# Exploring a nanobody interface on an Aneurinibacillus exonuclease domain

The surface covered by this nanobody comprised a short strand, the loop leading into it, and neighboring loops and helices of an exonuclease domain-containing protein from Aneurinibacillus. All structures and binding effects here were computed rather than measured, and they may be mistaken.

Target sequence: MKHITTNWYKEKPVLDPQLIKEIQCMTETVREQAYPDRHLRNMRFIIFDTETTGFHPYAGDEIISIGAVIIENGQIQENNFFHEYICPTVSIPPVVTKLTGITDNDVQNAPPPLPVLHKFLHFIGENYLVAHCADFDMNFLNSKLKKLCKTKLYNPVIDTMTLAYHLLPTNKSYGLDMLLKQHEIKVEGRHTALGDAVMTADLYVRFIEELERRGIHTLHSLESYIKSMHLLRRRTESGYASL

Starting nanobody: QVQLQESGGGLVMTGGSLRLSCAVSGRSLDRYIMAWFRQAPGKEREFVSGMVMSGLLSYSADSVKDRFTISRDKTKNTVYLQMNSLKPEDTAVYYCAALGLGSTGTLDELNPYYYWGQGTQVTVSS

Modelled complex:
């Protein structure tokens, strides 16, 4: 079938009250979670990425795919992954299709957001999340969770762009392409949610190794490192501009 | 729709090597999660090796991970299973299987795979 009916993407999402309730319970459970200090290489991390119809989650742009993998004991779990398309309420702009390879045909029979978010919350559990430029992805996820379920993700989040900013202070940029090239990570599946999640996971493993070389072995020491380095760079930039 | 066609099976001596091919037609293999399964006489179909066609993840069953390698050739739209150091217990019909992207799961579960080839016989003699 070479044509799609013009109205398929304008249907309102089906809102299952039981899924909403389960999502709310899962997010509240995470909200109440305490995270004791642990050695980074003994932790479980969920590395994820999203593809979207645009840049503005609160101005009508929507998630169209989520990809995720698990790091456990310092290694990517290669047999276990999350990858789902999500049916949007708008057609996918051609520029997005050119970049991501995702077409209206890919998503027209995909589930609406609510079931996919429910599956995603099960996949991530209470674990730390990792993403490159994580605020972007979290804003898109939380936009849908707030709109549909009146909740949000409470999982703590590590941003590999932030780590790169502090670990590689002489870099001119911290985009994923630059960092992949710099670390000689094989680029495969770029601009797919699962592909980008896997490459970000490879980058994150390398950053954990570098942190260990700097004597940063545990979750709380990593958090302290990030705080200290943010403060230092802000003071330098502020003092410099004041002069 | 996608169609899968296995080839490369045959008779081989213990310790020998064989390369199976799975030609994918209808759509680019980039759009699928690809796996090899096998079924020995009187046994259930079991996972052998799989890959996500974004090219980043691959996984092989413990019984074969040191001996079998899954790979692909995007220009030929073909998935391969290189089988080395073959043993009589590797005797089975080998099936290529595919699952569309937009599926969550584990590579080694039978039930998610929707598309299946007809199979190719591998026989390992003593």
């Amino acid at each position: 079938m070479k044509h799609i009916t013009t109205n398929w993407y304008k249907e309102k999402p089906v809102l299952d009250p039981q899924l909403i309730k389960e999502i709310q319970c899962m997010t509240e459970t995470v909200r109440e979670q305490a995270y004791p200090d642990r050695h980074l290489r003994n932790m479980r991390f969920i590395i994820f990425d999203t593809e979207t119809t645009g840049f503005h989650p609160y101005a009508g742009d929507e998630i169209i795919s989520i990809g995720a993998v698990i790091i456990e004991n310092g290694q990517i779990q290669e047999n276990n992954f999350f990858h789902e398309y999500i049916c949007p309420t708008v057609s996918i702009p051609p520029v997005v299709t050119k970049l991501t390879g995702i077409t209206d045909n890919d998503v027209q029979n995909a589930p609406p957001p609510l079931p996919v978010l429910h599956k995603f919350l099960h996949f991530i559990g209470e674990n730390y999340l990792v993403a490159h430029c994580a605020d972007f992805d979290m804003n898109f996820l939380n936009s849908k969770l707030k709109k549909l379920c009146k909740t949000k993700l409470y999982n703590p989040v590590i941003d590999t762009m932030t780590l790169a900013y502090h670990l590689l202070p002489t870099n001119k940029s911290y985009g994923l392409d630059m960092l992949l090239k710099q670390h000689e990570i094989k680029v495969e599946g770029r601009h797919t949610a699962l592909g980008d999640a896997v490459m970000t996971a490879d980058l994150y493993v390398r950053f954990i190794e570098e942190l260990e070389r700097r004597g940063i072995h545990t979750l709380h020491s990593l958090e302290s490192y990030i705080k200290s380095m943010h403060l230092l760079r802000r003071r330098t930039e502020s003092g410099y501009a004041s002069l | 729709q996608v169609q899968l066609q296995e080839s490369g099976g045959g008779l081989v001596m213990t310790g020998g090597s064989l390369r199976l091919s799975c030609a994918v037609s209808g759509r680019s293999l980039d759009r699928y999660i690809m796996a090899w399964f096998r079924q020995a006489p009187g046994k259930e179909r079991e996972f052998v090796s799989g890959m996500v066609m974004s090219g980043l993840l691959s996984y092989s069953a413990d019984s074969v991970k040191d001996r079998f390698t899954i790979s692909r050739d995007k220009t030929k739209n073909t998935v391969y299973l290189q089988m080395n150091s073959l043993k009589p217990e590797d005797t089975a019909v080998y099936y290529c299987a595919a699952l569309g992207l937009g599926s969550t799961g584990t590579l080694d579960e039978l039930n998610p795979y929707y598309y299946w080839g007809q199979g190719t016989q591998v026989t390992v003699s003593s």

Residues are numbered sequentially along each chain, not by an antibody scheme. In the starting model, the binder's CDR3 ran along target N79 through Y85, making backbone hydrogen bonds with N79, F81 and H83. CDR2 covered a partly hydrophobic patch that included target F81, G195 and V198. Binder R31 and R72 formed salt bridges with target D106 and E188, respectively.

Every substitution was made in the binder, and each design was compared with its parent, the best design up to that point.

## 1. L57R + L107A

If L57R + L107A were made, binding would probably be compromised. In the parent, CDR2 residue L57 lay against target E78 and V198, while CDR3 residue L107 rested on N79 and F81. The variant could not be placed reliably on the target. Adding a charge at one nonpolar contact and shrinking another could each be costly, but the pair did not separate these effects.

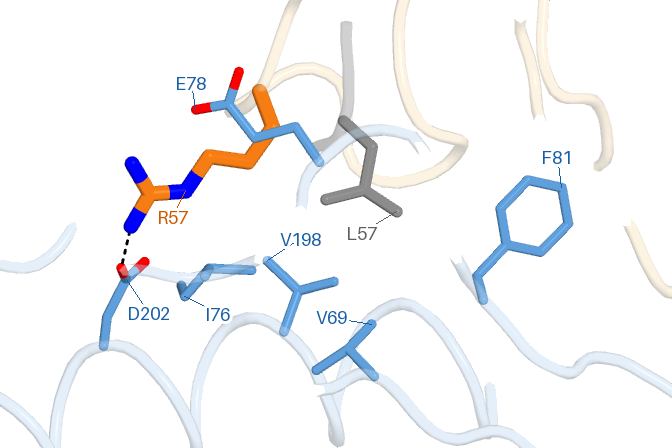
L57R near target E78, F81 and V198, with the old side chain in gray, the new one in orange and target residues in blue. Here and below, any dashes link polar atoms that lie close in one sampled model; a bond that most other predictions lack is treated as absent in the text.

## 2. G102N + T104L

The predicted effect of G102N + T104L on binding was detrimental. In CDR3, the G102 backbone had bonded to target H83, and T104 had hydrogen-bonded with H83 and E84 while touching F82. No dependable model of the new complex emerged. Leucine lacks threonine's hydroxyl, and asparagine restricts the backbone more than glycine, so either might have disturbed the fit along the strand.

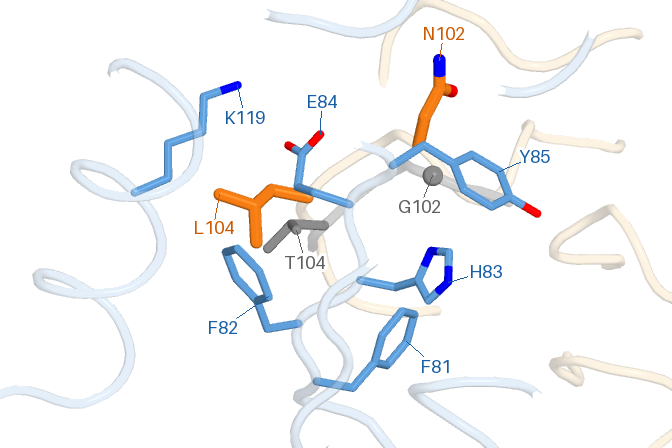
G102N + T104L beside target F82, H83, E84 and Y85.

## 3. R31K + G105T

Predicted binding by the R31K + G105T variant surpassed that of the parent. In CDR1, K31 kept arginine's salt bridge to target D106 and added a hydrogen bond to the backbone of target G101. In CDR3, T105 preserved glycine's backbone pairing with F81 and supplied a side chain that nestled against F81 and F82.

Binder T104 lost hydrogen bonds to H83 and E84, but the gains apparently outweighed this. Both substitutions were carried forward, their separate contributions unresolved.

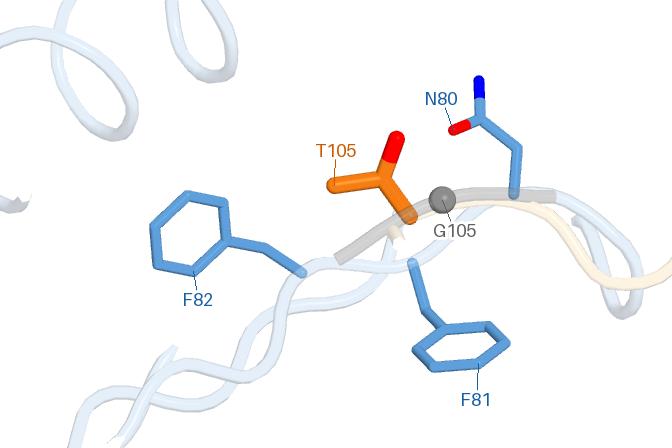
G105T beside target N80, F81 and F82.

## 4. D108S

The D108S variant was predicted to bind the target more avidly than the parent. CDR3 residue D108 had only grazed target N79, whereas serine hydrogen-bonded to it through both side chain and backbone. Binder L107 gained a bond to N79 as well, and T104 recovered its backbone pairing with H83. A neutral polar group seemed to suit the N79 amide better than a carboxylate did. D108S was kept.

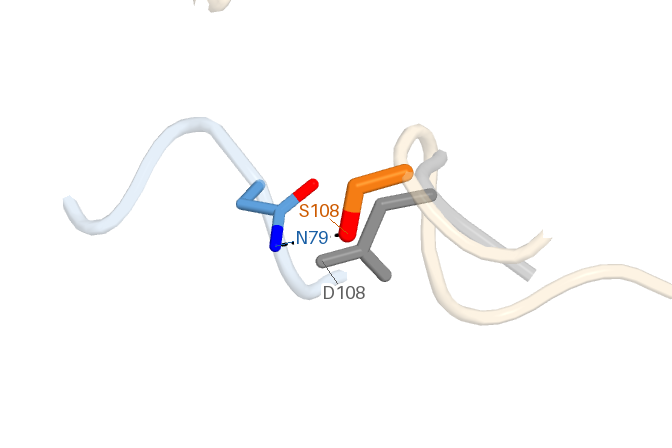
D108S next to target N79.

## 5. Y59F

With Y59F, binding would probably be essentially untouched. Both tyrosine and phenylalanine at this CDR2 position leaned on target N79. The substitution removed only the hydroxyl, which suggested that the ring provided the contact. The parent retained Y59.

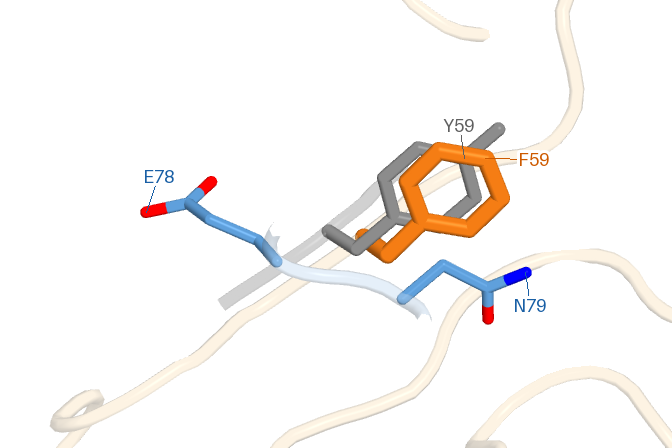
Y59F near target E78 and N79.

## 6. L101P + S108T

The computed effect of L101P + S108T on binding was unfavorable. In CDR3, proline touched target Y85 in place of leucine's contact with H83, and T108 had no persistent partner where serine had bonded to N79. Also lost were the T104 backbone pairing with H83, an L107 bond to N79 and the L57 contact with L194.

Proline's rigidity or threonine's extra methyl group could have shifted the loop. Neither substitution was kept.

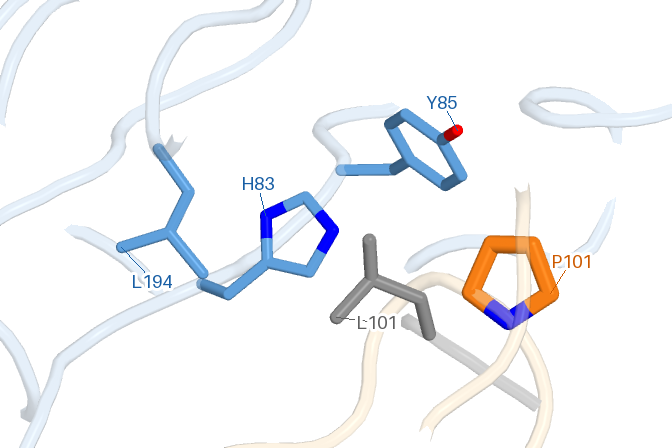
L101P with target H83, Y85 and L194.

## 7. S108N

Modelled binding by the S108N variant resembled that of the parent. Asparagine still hydrogen-bonded to target N79 through its side chain, although the backbone bond from position 108 and the backbone pairing of L107 with N79 disappeared. A neutral side chain that actually reached N79 therefore seemed sufficient here. S108 stayed.

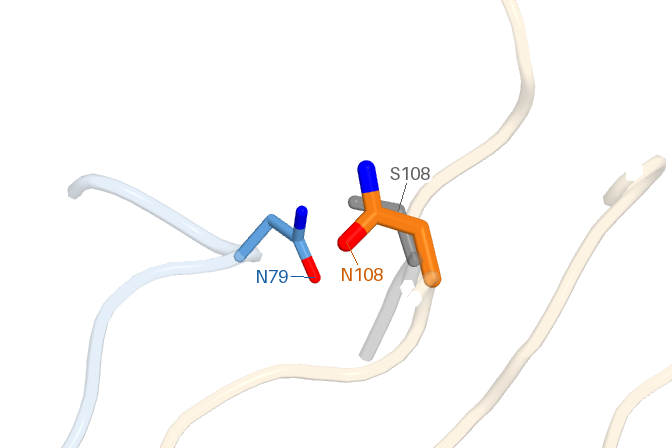
S108N next to target N79.

## 8. L57R + T106K

The L57R + T106K variant was expected to bind far less avidly than the parent. Binder L57 now sat among target V69, E78, F81, L194 and V198, and CDR3 residue T106 rested against N79. The variant's position on the target was too uncertain to assign contacts. Arginine would plausibly fit poorly in that mostly hydrophobic pocket, despite the nearby E78, though T106K may also have contributed.

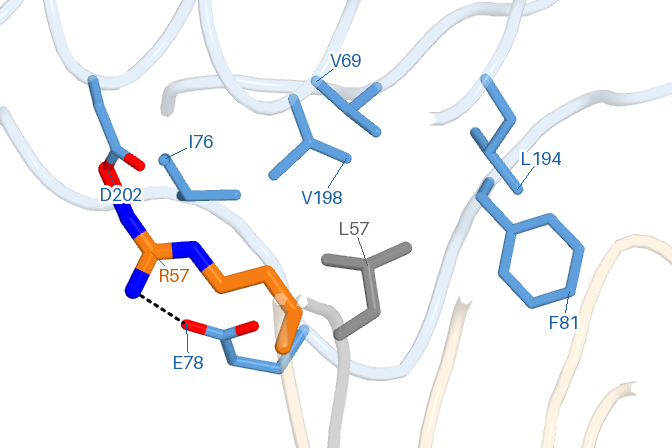
L57R among target V69, E78, F81, L194 and V198.

## 9. K31R

If K31R were made, restoring the original residue, binding would probably suffer. Arginine kept both the salt bridge to target D106 and the hydrogen bond to the G101 backbone, but lacked lysine's close packing against D106. Elsewhere, binder L57 lost contact with L194 and L101 with H83.

This reversion isolated one half of design 3 and supported keeping K31. Since both residues made the same polar bonds, lysine's advantage probably lay in its slimmer shape.

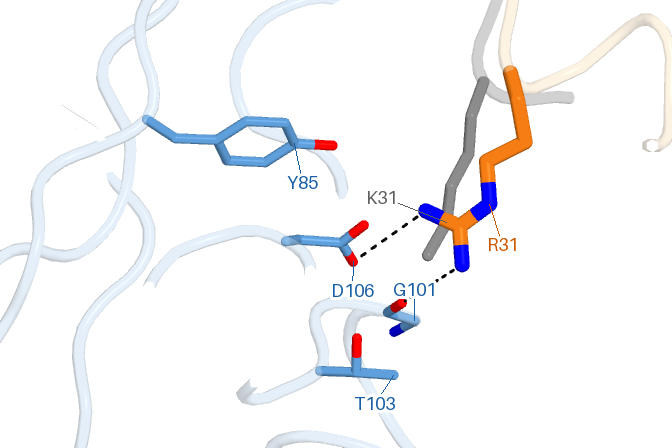
K31R near target G101, T103 and D106.

## 10. L107Q

The predicted effect of L107Q on binding was severely detrimental. Leucine had covered target N79 and F81 while its backbone hydrogen-bonded to N79. With glutamine, no trustworthy binding arrangement was found. The two side chains are broadly similar in size, so the likely problem was a polar amide on the aromatic surface of F81.

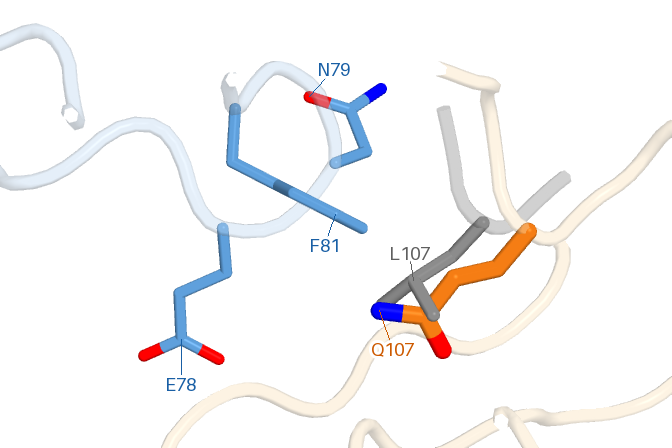
L107Q beside target E78, N79 and F81.

## 11. S58Q

Computed binding by the S58Q variant was on a par with that of the parent. Serine and glutamine at this CDR2 position both made only glancing contact with target E78, so the longer side chain apparently found nothing useful. Binder T104 lost its backbone pairing with H83 without an evident penalty. S58 was retained.

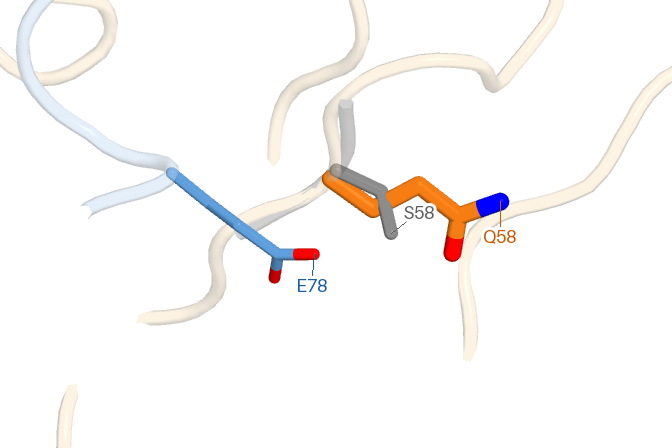
S58Q near target E78.

## 12. L57E + S103M

The L57E + S103M variant was likely to bind much less avidly than the parent. L57 had occupied the pocket by target F81, L194 and V198, whereas CDR3 residue S103 had only brushed H83 and E84. The new complex could not be modelled with confidence. Glutamate would bring a negative charge into nonpolar surroundings and close to E78, a plausible cause, although the role of methionine remained unknown.

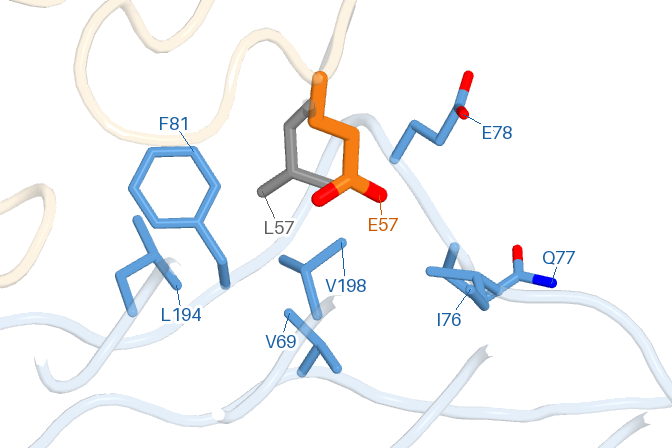
L57E, with the variant superposed on the parent's pose, among target V69, E78, F81, L194 and V198.

## 13. L57N

If L57N were made, binding would probably be greatly compromised. Asparagine touched target E78 and hydrogen-bonded to its backbone, but gave up leucine's contacts with V69, F81, L194 and V198.

This single substitution was more informative than the earlier pairs. Even an uncharged residue of similar size, with a new hydrogen bond, could not replace leucine. Lost hydrophobic packing was an explanation consistent with arginine, glutamate and asparagine alike.

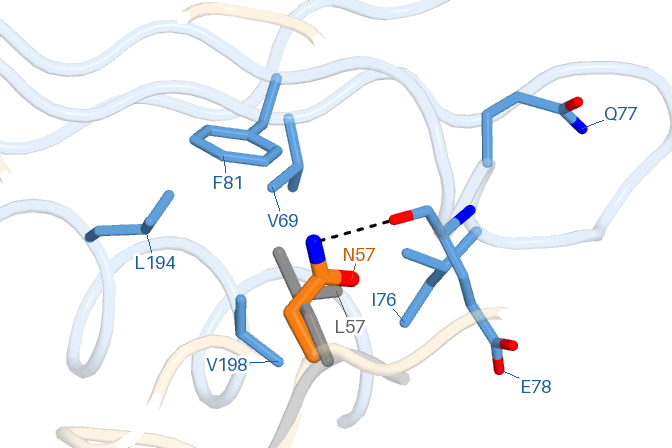
L57N among target V69, E78, F81, L194 and V198.

## 14. G55V

The modelled effect of G55V on binding was favorable. This CDR2 glycine had made no lasting contact, while valine settled against target L194 and G195 on a helix. Binder S54 also gained a backbone pairing with target G189, and Y59 came into contact with E78. The compact nonpolar side chain probably filled unused space and helped seat CDR2. G55V was carried forward.

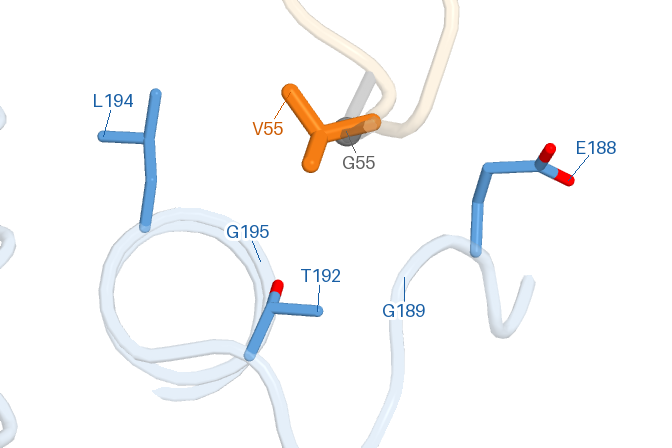
G55V near target G189, L194 and G195.

## 15. L99K + P112L

Predicted binding by the L99K + P112L variant exceeded that of the parent. Neither CDR3 position touched the target consistently, before or after substitution, so the contacts did not explain the gain. An indirect effect on loop shape was possible, but could not be assigned to either residue. Both substitutions were kept.

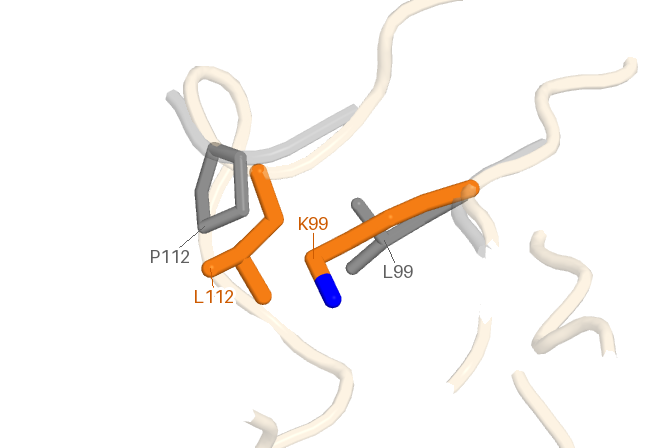
L99K + P112L, with no target residue close enough to be drawn.

## 16. L107N

The L107N variant was expected to bind far less avidly than the parent. Asparagine preserved the backbone hydrogen bond to target N79 but lost leucine's contact with F81, and binder T105 lost its packing against F81 too. As with glutamine, a polar side chain seemed a poor cover for this aromatic ring. L107 remained.

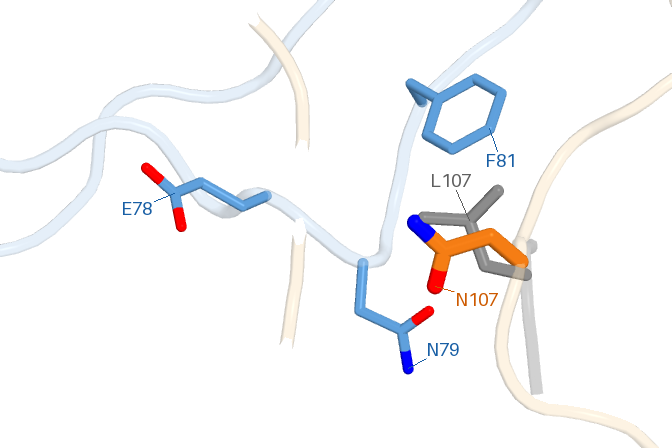
L107N beside target E78, N79 and F81.

## The resulting design

The best design overall was design 15, carrying R31K + G55V + L99K + G105T + D108S + P112L. It was predicted to bind far better than the starting nanobody, and its interface was modelled with confidence.

Final nanobody: QVQLQESGGGLVMTGGSLRLSCAVSGRSLDKYIMAWFRQAPGKEREFVSGMVMSVLLSYSADSVKDRFTISRDKTKNTVYLQMNSLKPEDTAVYYCAAKGLGSTTTLSELNLYYYWGQGTQVTVSS

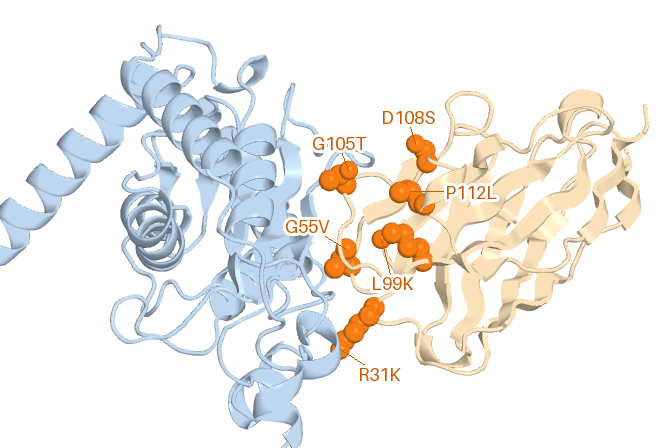
The whole final complex, with the target in pale blue, the binder in pale orange and the side chains that differ from the start as orange spheres.

## What the predictions favor on this target

Above all, the predictions favored hydrophobic cover for target F81 and the patch around L194. Leucine was preferred at binder positions 57 and 107, and valine over glycine at 55. Binder V52, T104 and T105 also met F81 in the final model.

Along the strand, the favored designs paired their CDR3 backbone with target F81 and H83. Target N79 suited a neutral hydrogen-bonding partner, serine or asparagine, at binder position 108. Lysine was preferred to arginine at 31, opposite target D106, while binder R72 and K74 formed salt bridges with target E188, though neither was varied. Positions 58 and 59 tolerated the substitutions tried, and K99 with L112 helped as a pair for unclear reasons.

The clearest things to avoid were polar or charged side chains at binder positions 57 and 107. G102N + T104L and L101P + S108T were also disfavored, which argues for caution wherever CDR3 follows the target strand.